# A minibinder against a plant leucine-rich repeat protein

Let us begin with a phenylalanine. It sat on a short helix of our target, a leucine-rich repeat-containing N-terminal plant-type domain-containing protein from malvids, and our 66-residue minibinder started out resting against it.

Here is the target: MRLSFFFVPMLLLQYSIASLAMTTLSNLTTDQSTLLTFKARVVDYRSVLTNNWSISYPICTWIGISCGSRHQRVTALNLSDIGLGGTIPPHLGNLTVLVSLDVSLNNFHGRLPNELGRLRRLRFISFTLNKLSGSIPTWIGILSKLQMLSLRNNSFTGPIPNSLFNLSMLEMLKAKDNILDGNIPSRI

And here is the starting binder: NKISLIPVRDPSSSDSDGRESLKIEAGGETVYVAAGESKEIANRKFTLLYLDADSGEKDLRITRLD

Folding the sequences together gives this model.
């Protein structure tokens, strides 16, 4: 005879294990789908992503991708100097545990997408040496864990938002070589 | 929300050529920092690595003092 008073705890444990596995697979599928969308949306002049980012391999082995050791979610995207262009796809805002974003030394243009403001775990961001434009977005000021921001060598305009200096963890800001205008009076 | 950074030209600075400075205001305190200098305000040390006072472009290192 089975011990029926243990049956319910075993079913709850099996359900909890299955629920955790389904959540983990959903999160990994979201990261993979996001990265494949990024690959499809950018201009890949040197075919680096085309030749490396394949569904035949786990996403944590893809060039420029780093994952957390336990949860296997994407924590770093380092695509510096690999010949990318176009606009930065807003879909990167779905990499919700991203800590480090480096797309420096590429040919990205256009504005920074507001969806990057979803990435509340970011500590390091480099956009150095691209052709990005528009104003520096105020949503950067909500990235409460941000430690380093480089916007150097782009075409950003307008002022550096004061909200950046309310970020208690910020240790480095680089904004040299842009088209900023933080002090010119607008009334004459 | 309470820290303001304003580029200024200060011909009365200790440098003979009217060195550009960053005016930092926080909580009723004010400090002036030139490129290569560090000043403490609002429980932080601001080290100014680069400033163009006309554009407001700057490179900063910020160290928490807590």
């Amino acid at each position: 005879m089975r011990l029926s008073f243990f049956f319910v705890p075993m079913l709850l444990l099996q359900y909890s294990i299955a629920s955790l596995a389904m959540t983990t697979l959903s999160n990994l599928t979201t990261d993979q789908s996001t990265l494949l969308t990024f690959k499809a949306r950018v201009v890949d002049y040197r075919s680096v992503l085309t030749n490396n980012w394949s569904i035949s391999y786990p996403i944590c082995t893809w060039i420029g991708i780093s994952c957390g050791s336990r949860h296997q979610r994407v924590t770093a995207l380092n695509l510096s100097d690999i010949g990318l262009g176009g606009t930065i796809p807003p879909h990167l805002g779905n990499l919700t545990v991203l800590v480090s974003l480096d797309v420096s030394l590429n040919n990205f243009h256009g504005r920074l997408p507001n969806e990057l403001g979803r990435l509340r775990r970011l500590r390091f961001i480099s956009f150095t040496l691209n052709k990005l434009s528009g104003s520096i977005p105020t949503w950067i000021g909500i990235l409460s864990k941000l430690q380093m921001l480089s916007l150097r060598n782009n075409s950003f305009t307008g002022p550096i938002p004061n909200s950046l200096f309310n970020l208690s963890m910020l240790e480095m800001l680089k904004a040299k070589d842009n088209i900023l205008d933080g002090n010119i009076p607008s009334r004459i | 929300n309470k820290i303001s950074l304003i580029p200024v030209r200060d011909p009365s600075s200790s440098d003979s050529d009217g060195r550009e400075s960053l005016k930092i205001e926080a909580g009723g305190e004010t400090v002036y920092v030139a490129a290569g200098e560090s000043k403490e305000i609002a429980n932080r040390k601001f080290t100014l690595l680069y400033l163009d006072a006309d554009s407001g472009e700057k490179d900063l290192r910020i160290t928490r003092l807590d």

Every structure and outcome you will meet came from comparing computed models, with nothing measured.

That phenylalanine was the target's Phe165, and the binder's Ile3, Leu5 and Leu60 gathered around it. Nearby, the binder's sixth strand, including residues 57 to 62, paired with the target's backbone from Glu171 to Ala175. Every target residue we will discuss is numbered above 150, and every mutation was in the binder. Each design was built on the best so far, which I will call the incumbent.

## Asn1 to Thr, Leu5 to Glu, Leu60 to Met, Arg64 to Leu

Leu5 and Leu60 both leaned on the target's Phe165, while Asn1 only grazed Asn166, and Arg64 brushed Ser168 and Met169. In the prediction, this variant looked like a far worse binder than the incumbent, and we kept the starting design. It had no reliable placement on the target. A charge at position 5, beside an aromatic ring, is a plausible cause, though the methionine could share the blame.

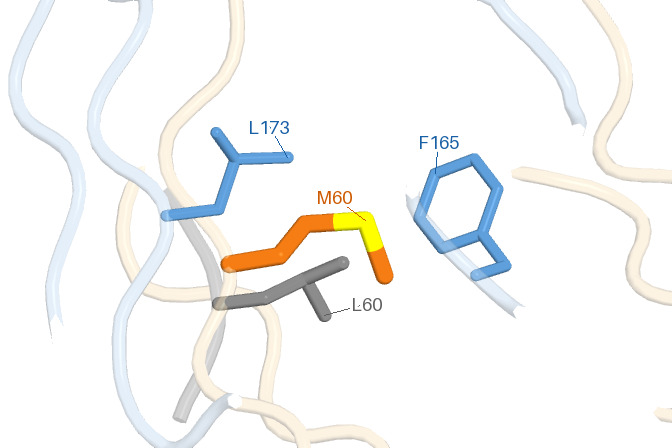
Leu60 to Met is shown beside the target's Phe165 and Leu173, with the old side chain gray, the new one orange and target residues blue. In every panel, a dashed line is a polar contact in that particular model; the discussion ignores those that don't recur across predictions.

## Ser4 to Lys, Leu5 to Val

Both positions lay on the first strand, where Ser4 skimmed the target's Asn162 and Leu5 met Phe165. The outcome was a predicted stabilization of the complex, and this design became the incumbent.

Lys4 remained peripheral. Val5 kept the contact with Phe165 and added a hydrogen bond from its backbone to Asn162. Valine suits strands, and its smaller size may have let the backbone settle closer, but we cannot separate its effect from the lysine's.

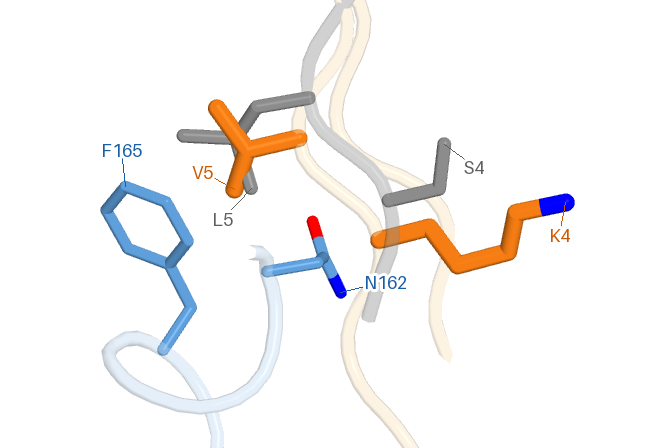
Leu5 to Val and Ser4 to Lys are shown with the target's Asn162 and Phe165.

## Lys23 to Glu, Glu57 to Gln

Lys23, on the second strand, hardly reached the target's Ile188. Glu57 lay against a target loop, hydrogen bonding to the backbone of Asp177, Asn178 and Leu180. Introduced into the incumbent, the pair produced a large loss in predicted binding and was dropped.

No dependable complex emerged. A carboxylate can accept hydrogen bonds from a run of backbone NH groups, and glutamine, which lacks the charge and trades an acceptor for a donor, may fit such a loop poorly.

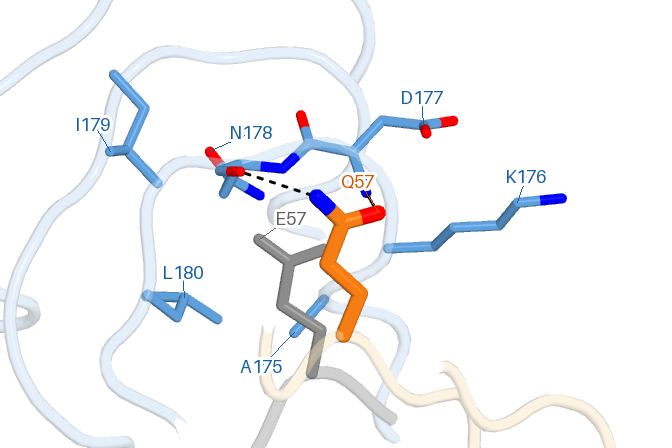
Glu57 to Gln is shown with the target's Ala175 through Leu180.

## Lys23 to Glu, Arg44 to Glu, Asp59 to Glu, Leu60 to Phe

Lys23 was marginal, while Arg44, on the fifth strand, bonded to the backbone of the target's Ser168. Asp59 formed a salt bridge with Arg152, and Leu60 sat on Phe165. With these mutations, the modelled affinity fell steeply, and the incumbent stayed. The binder's position became uncertain, so crowding by the new ring at 60 is only one possibility, alongside the charge reversals.

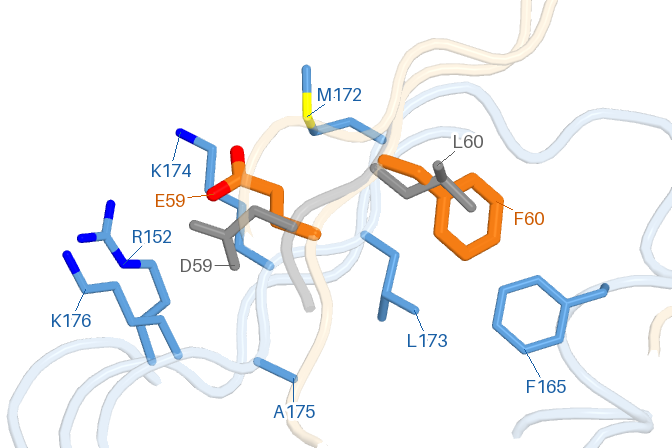
Asp59 to Glu and Leu60 to Phe are laid onto the earlier design's pose, near the target's Arg152, Phe165 and Met172 through Lys176.

## Asn1 to His, Asp59 to Pro

Asn1 lay at the fringe, by the target's Asn166. Asp59, besides pairing with Arg152, touched Lys174 and bonded to the backbone of Ala175 and Lys176. The computed interaction lost much of its strength against the incumbent, which we retained. There was no trustworthy arrangement to inspect, but proline removes both the charge and a backbone NH, and probably distorted the pairing strand.

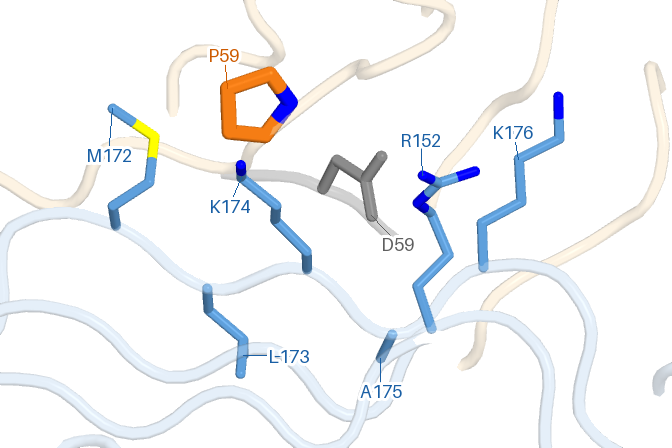
Asp59 to Pro is shown with the target's Arg152 and Met172 through Lys176.

## Asp54 to Gln, Glu57 to Gln

Asp54, in a loop, made glancing contact with the target's Ile184, while Glu57 held the backbone around Asn178. The combination was predicted to be strongly unfavorable for binding, and was set aside. The binder could not be placed with confidence. Glutamine at 57 had now fared badly with different companions, which points toward a need for the carboxylate without proving it.

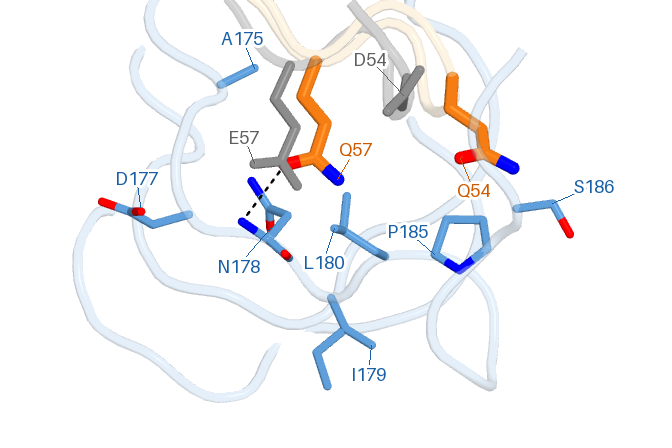
Glu57 to Gln and Asp54 to Gln are shown with target residues including Asp177 through Leu180, Pro185 and Ser186.

## Val5 to Leu, Arg9 to Phe, Arg44 to Asn, Arg61 to Met

On the target, Val5 engaged Asn162 and Phe165, the loop residue Arg9 just reached Arg187, Arg44 bonded to Ser168, and Arg61 lay across Met172. As modelled, the variant looked like a much poorer binder, and the incumbent stood. It found no convincing pose. Leucine at 5 had been compatible with the starting complex, so that reversal alone seems an insufficient explanation.

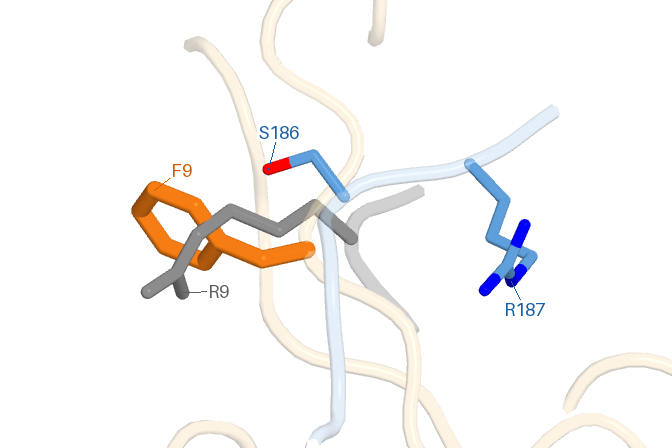
Arg9 to Phe is laid onto the earlier design's pose, beside the target's Ser186 and Arg187.

## Ile3 to His, Leu49 to Tyr

Ile3, just before the first strand, made backbone hydrogen bonds to the target's Asn162 and Asn166. Leu49, on the fifth strand, rested on Met172. The computed outcome was a severely destabilized complex, and neither mutation was kept. With no credible pose, I can only suggest that more polar aromatic side chains fitted badly where aliphatic ones had been.

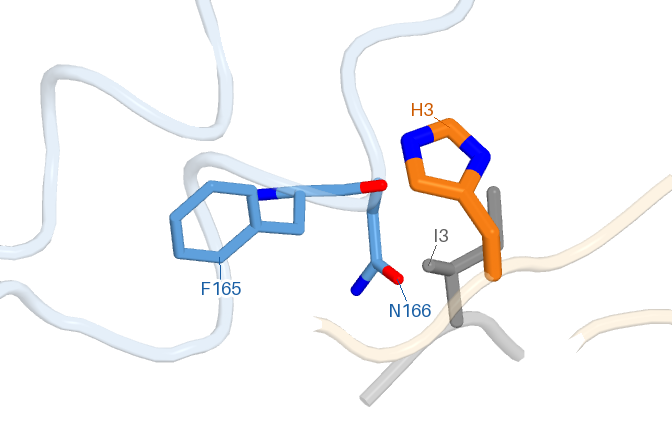
Ile3 to His is shown with the target's Phe165 and Asn166.

## Asn1 to Ser, Asp10 to Asn, Ser55 to Thr, Asp59 to Glu

Among the loop residues, Asn1 grazed the target's Asn166, Asp10 had no lasting contact, and Ser55 hovered around Gly182. Asp59 held the salt bridge to Arg152. Introduced into the incumbent, these mutations produced a gain in predicted binding, and all were carried forward.

Glu59 kept the salt bridge and now lay against Lys176 as well as Lys174, though it gave up the bond to Ala175. Thr55 paired backbones with Gly182, while Ser1 and Asn10 added no contacts. Elsewhere, the binder's Pro7 and Ala53 gained hydrogen bonds to Asn183, and Glu57 lost its bond to Leu180. A better seating against this target loop may explain the gain. Notice that Glu59 had also appeared in a losing design, so a group's result need not apply to each member.

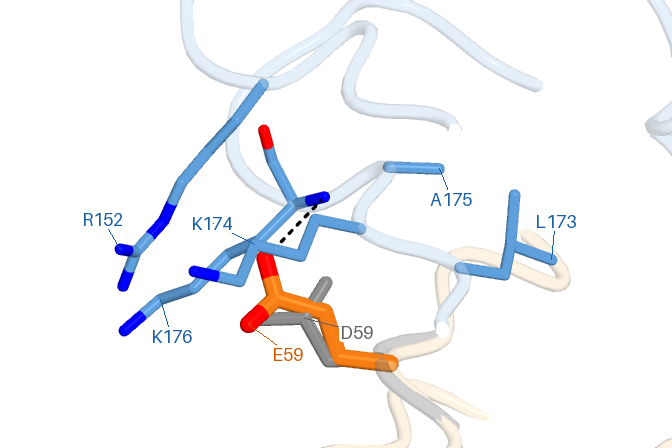
Asp59 to Glu is shown with the target's Arg152 and Leu173 through Lys176.

## Ser16 to Pro, Thr55 to Ser, Glu57 to Ser, Glu59 to Asp

Ser16 sat in a loop without steady contact. Thr55 bonded to the target's Gly182, Glu57 to Asp177 and Asn178, and Glu59 to Arg152. With these mutations, the expected affinity fell sharply, leaving the incumbent in place.

Ser57 touched only Lys176, with no hydrogen bonds to the loop. Ser55 shifted to Leu180, the binder's bonds to Asn183 vanished, and Pro16 stayed uninvolved. Asp59 preserved the salt bridge. Since positions 55 and 59 had merely reverted, I suspect that serine was too short at 57.

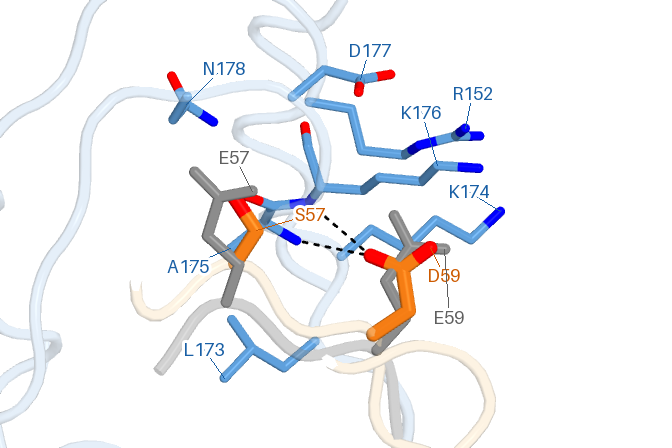
Glu59 to Asp and Glu57 to Ser are shown with the target's Arg152 and Leu173 through Asn178.

## Pro7 to Ser, Tyr50 to Gln, Thr55 to Ala, Ile62 to His

These positions spanned the interface: Pro7 met the target's Asn183, Tyr50 met Lys176, Thr55 met Gly182, and Ile62 nestled against Leu170 and Glu171. The predicted interaction lost a great deal of strength against the incumbent, and the design was discarded. No pose was secure. Polar replacements at several packing positions may have removed too much nonpolar surface at once.

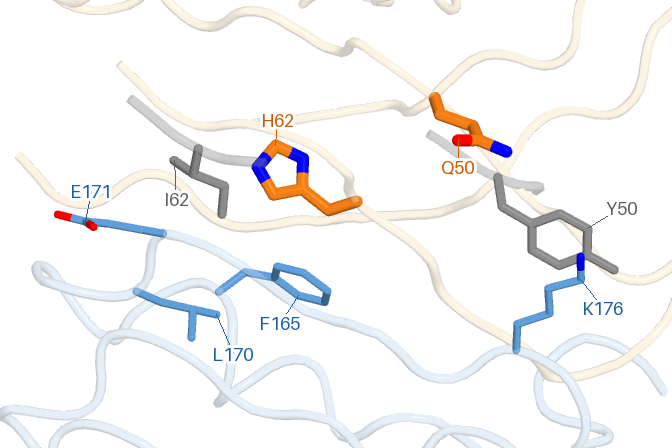
Ile62 to His and Tyr50 to Gln are laid onto the earlier design's pose, with the target's Phe165, Leu170, Glu171 and Lys176.

## Arg44 to Lys, Lys58 to Met

Arg44 bonded to the backbone of the target's Ser168. Lys58 paired backbones with Ala175 and laid its side chain on Ile160. The mutations were computed to be favorable for binding, giving us a new incumbent.

Met58 kept those contacts and also reached Phe165 and Leu173, whereas Lys44 only brushed the region around Ser168. Glu57 gained bonds to the backbone of Ile179 and Leu180, although Pro7 let go of Asn183 and Glu59 lost its hydrogen bond to Lys176. The likeliest reading is that an uncharged, flexible chain suited this hydrophobic patch better than lysine did, though Met58 was never tested alone.

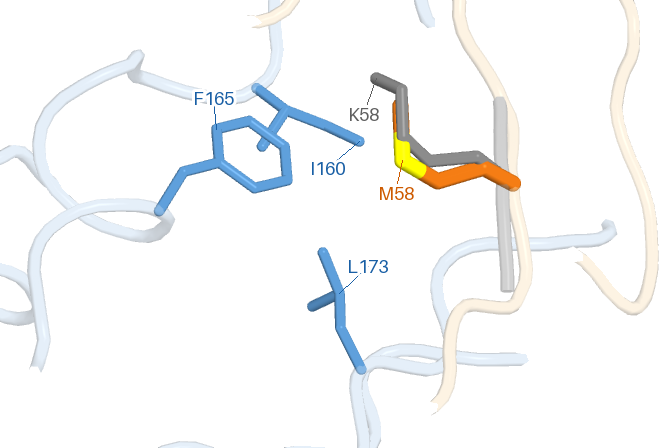
Lys58 to Met is shown with the target's Ile160, Phe165 and Leu173.

## Glu59 to Tyr, Leu60 to Phe

These strand neighbors faced different partners on the target, Glu59 pairing with Arg152 and Leu60 touching Phe165. In the model, the variant looked like a far weaker binder than the incumbent, and went no further. Its placement was unresolved. Tyrosine cannot supply the salt bridge, and phenylalanine may again have been too bulky at 60.

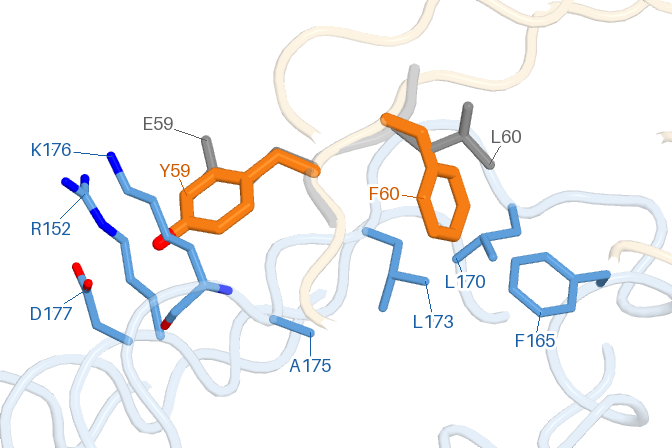
Leu60 to Phe and Glu59 to Tyr are laid onto the earlier design's pose, with target residues including Arg152, Phe165 and Leu173.

## Lys2 to Arg, Val5 to Ile, Glu57 to Asp, Met58 to Leu

Lys2 skirted the target's Asn166, and Val5 met Asn162 and Phe165. Glu57 bonded along the backbone from Asp177 to Leu180, while Met58 covered the hydrophobic patch. The predicted outcome was a marked destabilization of the complex, so the incumbent remained.

Arg2 and Ile5 kept their predecessors' contacts. Asp57, however, no longer reached Ile179 or Leu180, and Leu58 lost Phe165 despite adding a backbone bond to Lys176. The bonds from Ile3 to Asn162 and from Thr55 to Gly182 also disappeared. Each mutation preserved its chemical class, so shorter reach at 57 and 58 is a reasonable explanation.

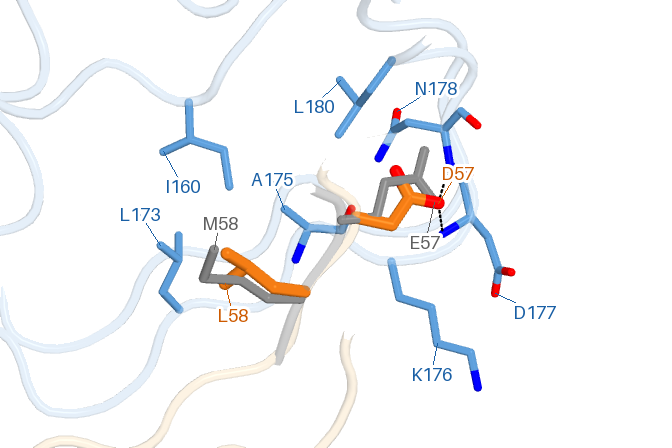
Glu57 to Asp and Met58 to Leu are shown with target residues including Ile160, Leu173, Asp177, Asn178 and Leu180.

## Ile3 to Thr, Tyr50 to Leu

Ile3 bonded through its backbone to the target's Asn162 and Asn166, and Tyr50, on the fifth strand, lay against Lys176. Introduced into the incumbent, the pair produced a loss in modelled binding and was not adopted. Thr3 and Leu50 kept those same partners, so the contacts do not explain the result.

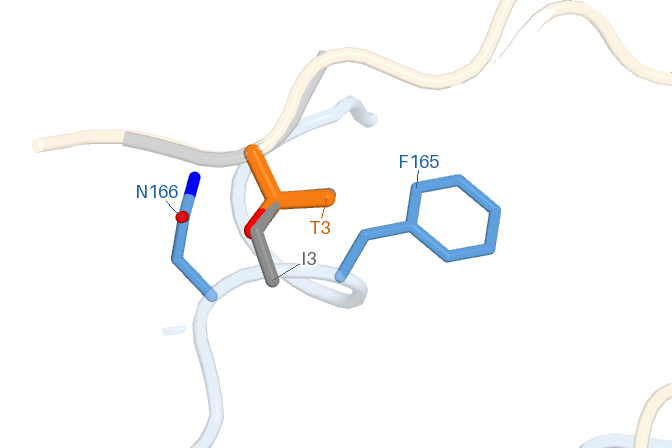
Ile3 to Thr is shown with the target's Phe165 and Asn166.

## What this target wants from a binder

The best design overall was the one that introduced Arg44 to Lys and Lys58 to Met. It inherited Ser1, Lys4, Val5, Asn10, Thr55 and Glu59, and was predicted to bind far better than the start, with a confidently modelled interface.

Here is its sequence: SKIKVIPVRNPSSSDSDGRESLKIEAGGETVYVAAGESKEIANKKFTLLYLDADTGEMELRITRLD

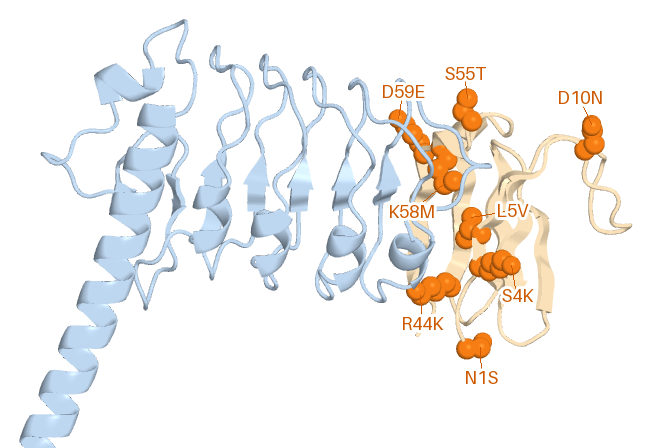
The whole final complex is shown with the target pale blue, the binder pale orange and the side chains that differ from the start as orange spheres.

So what should you take away? The predictions favor a binder strand paired with the target's backbone at Glu171, Leu173 and Ala175. On one face they favor flexible or aliphatic hydrophobic side chains: Met58 against Ile160, Phe165 and Leu173, Leu60 against Phe165, and Ile62 against Leu170. On the other they favor acids, with glutamate at 57 long enough to reach the loop backbone from Asp177 to Leu180, and glutamate or aspartate at 59 to meet Arg152.

Around that strand, the favored design placed Val5 on the target's Phe165, Leu49 and Arg61 on Met172, and Tyr50 on Lys176, with backbone bonds from Ile3 and Thr55 securing the flanks. The predictions argue against shortening or neutralizing Glu57, putting proline or tyrosine at 59, replacing Leu60 with phenylalanine or methionine, and bringing charge against Phe165. Because the mutations always came in groups, each of these preferences remains an inference.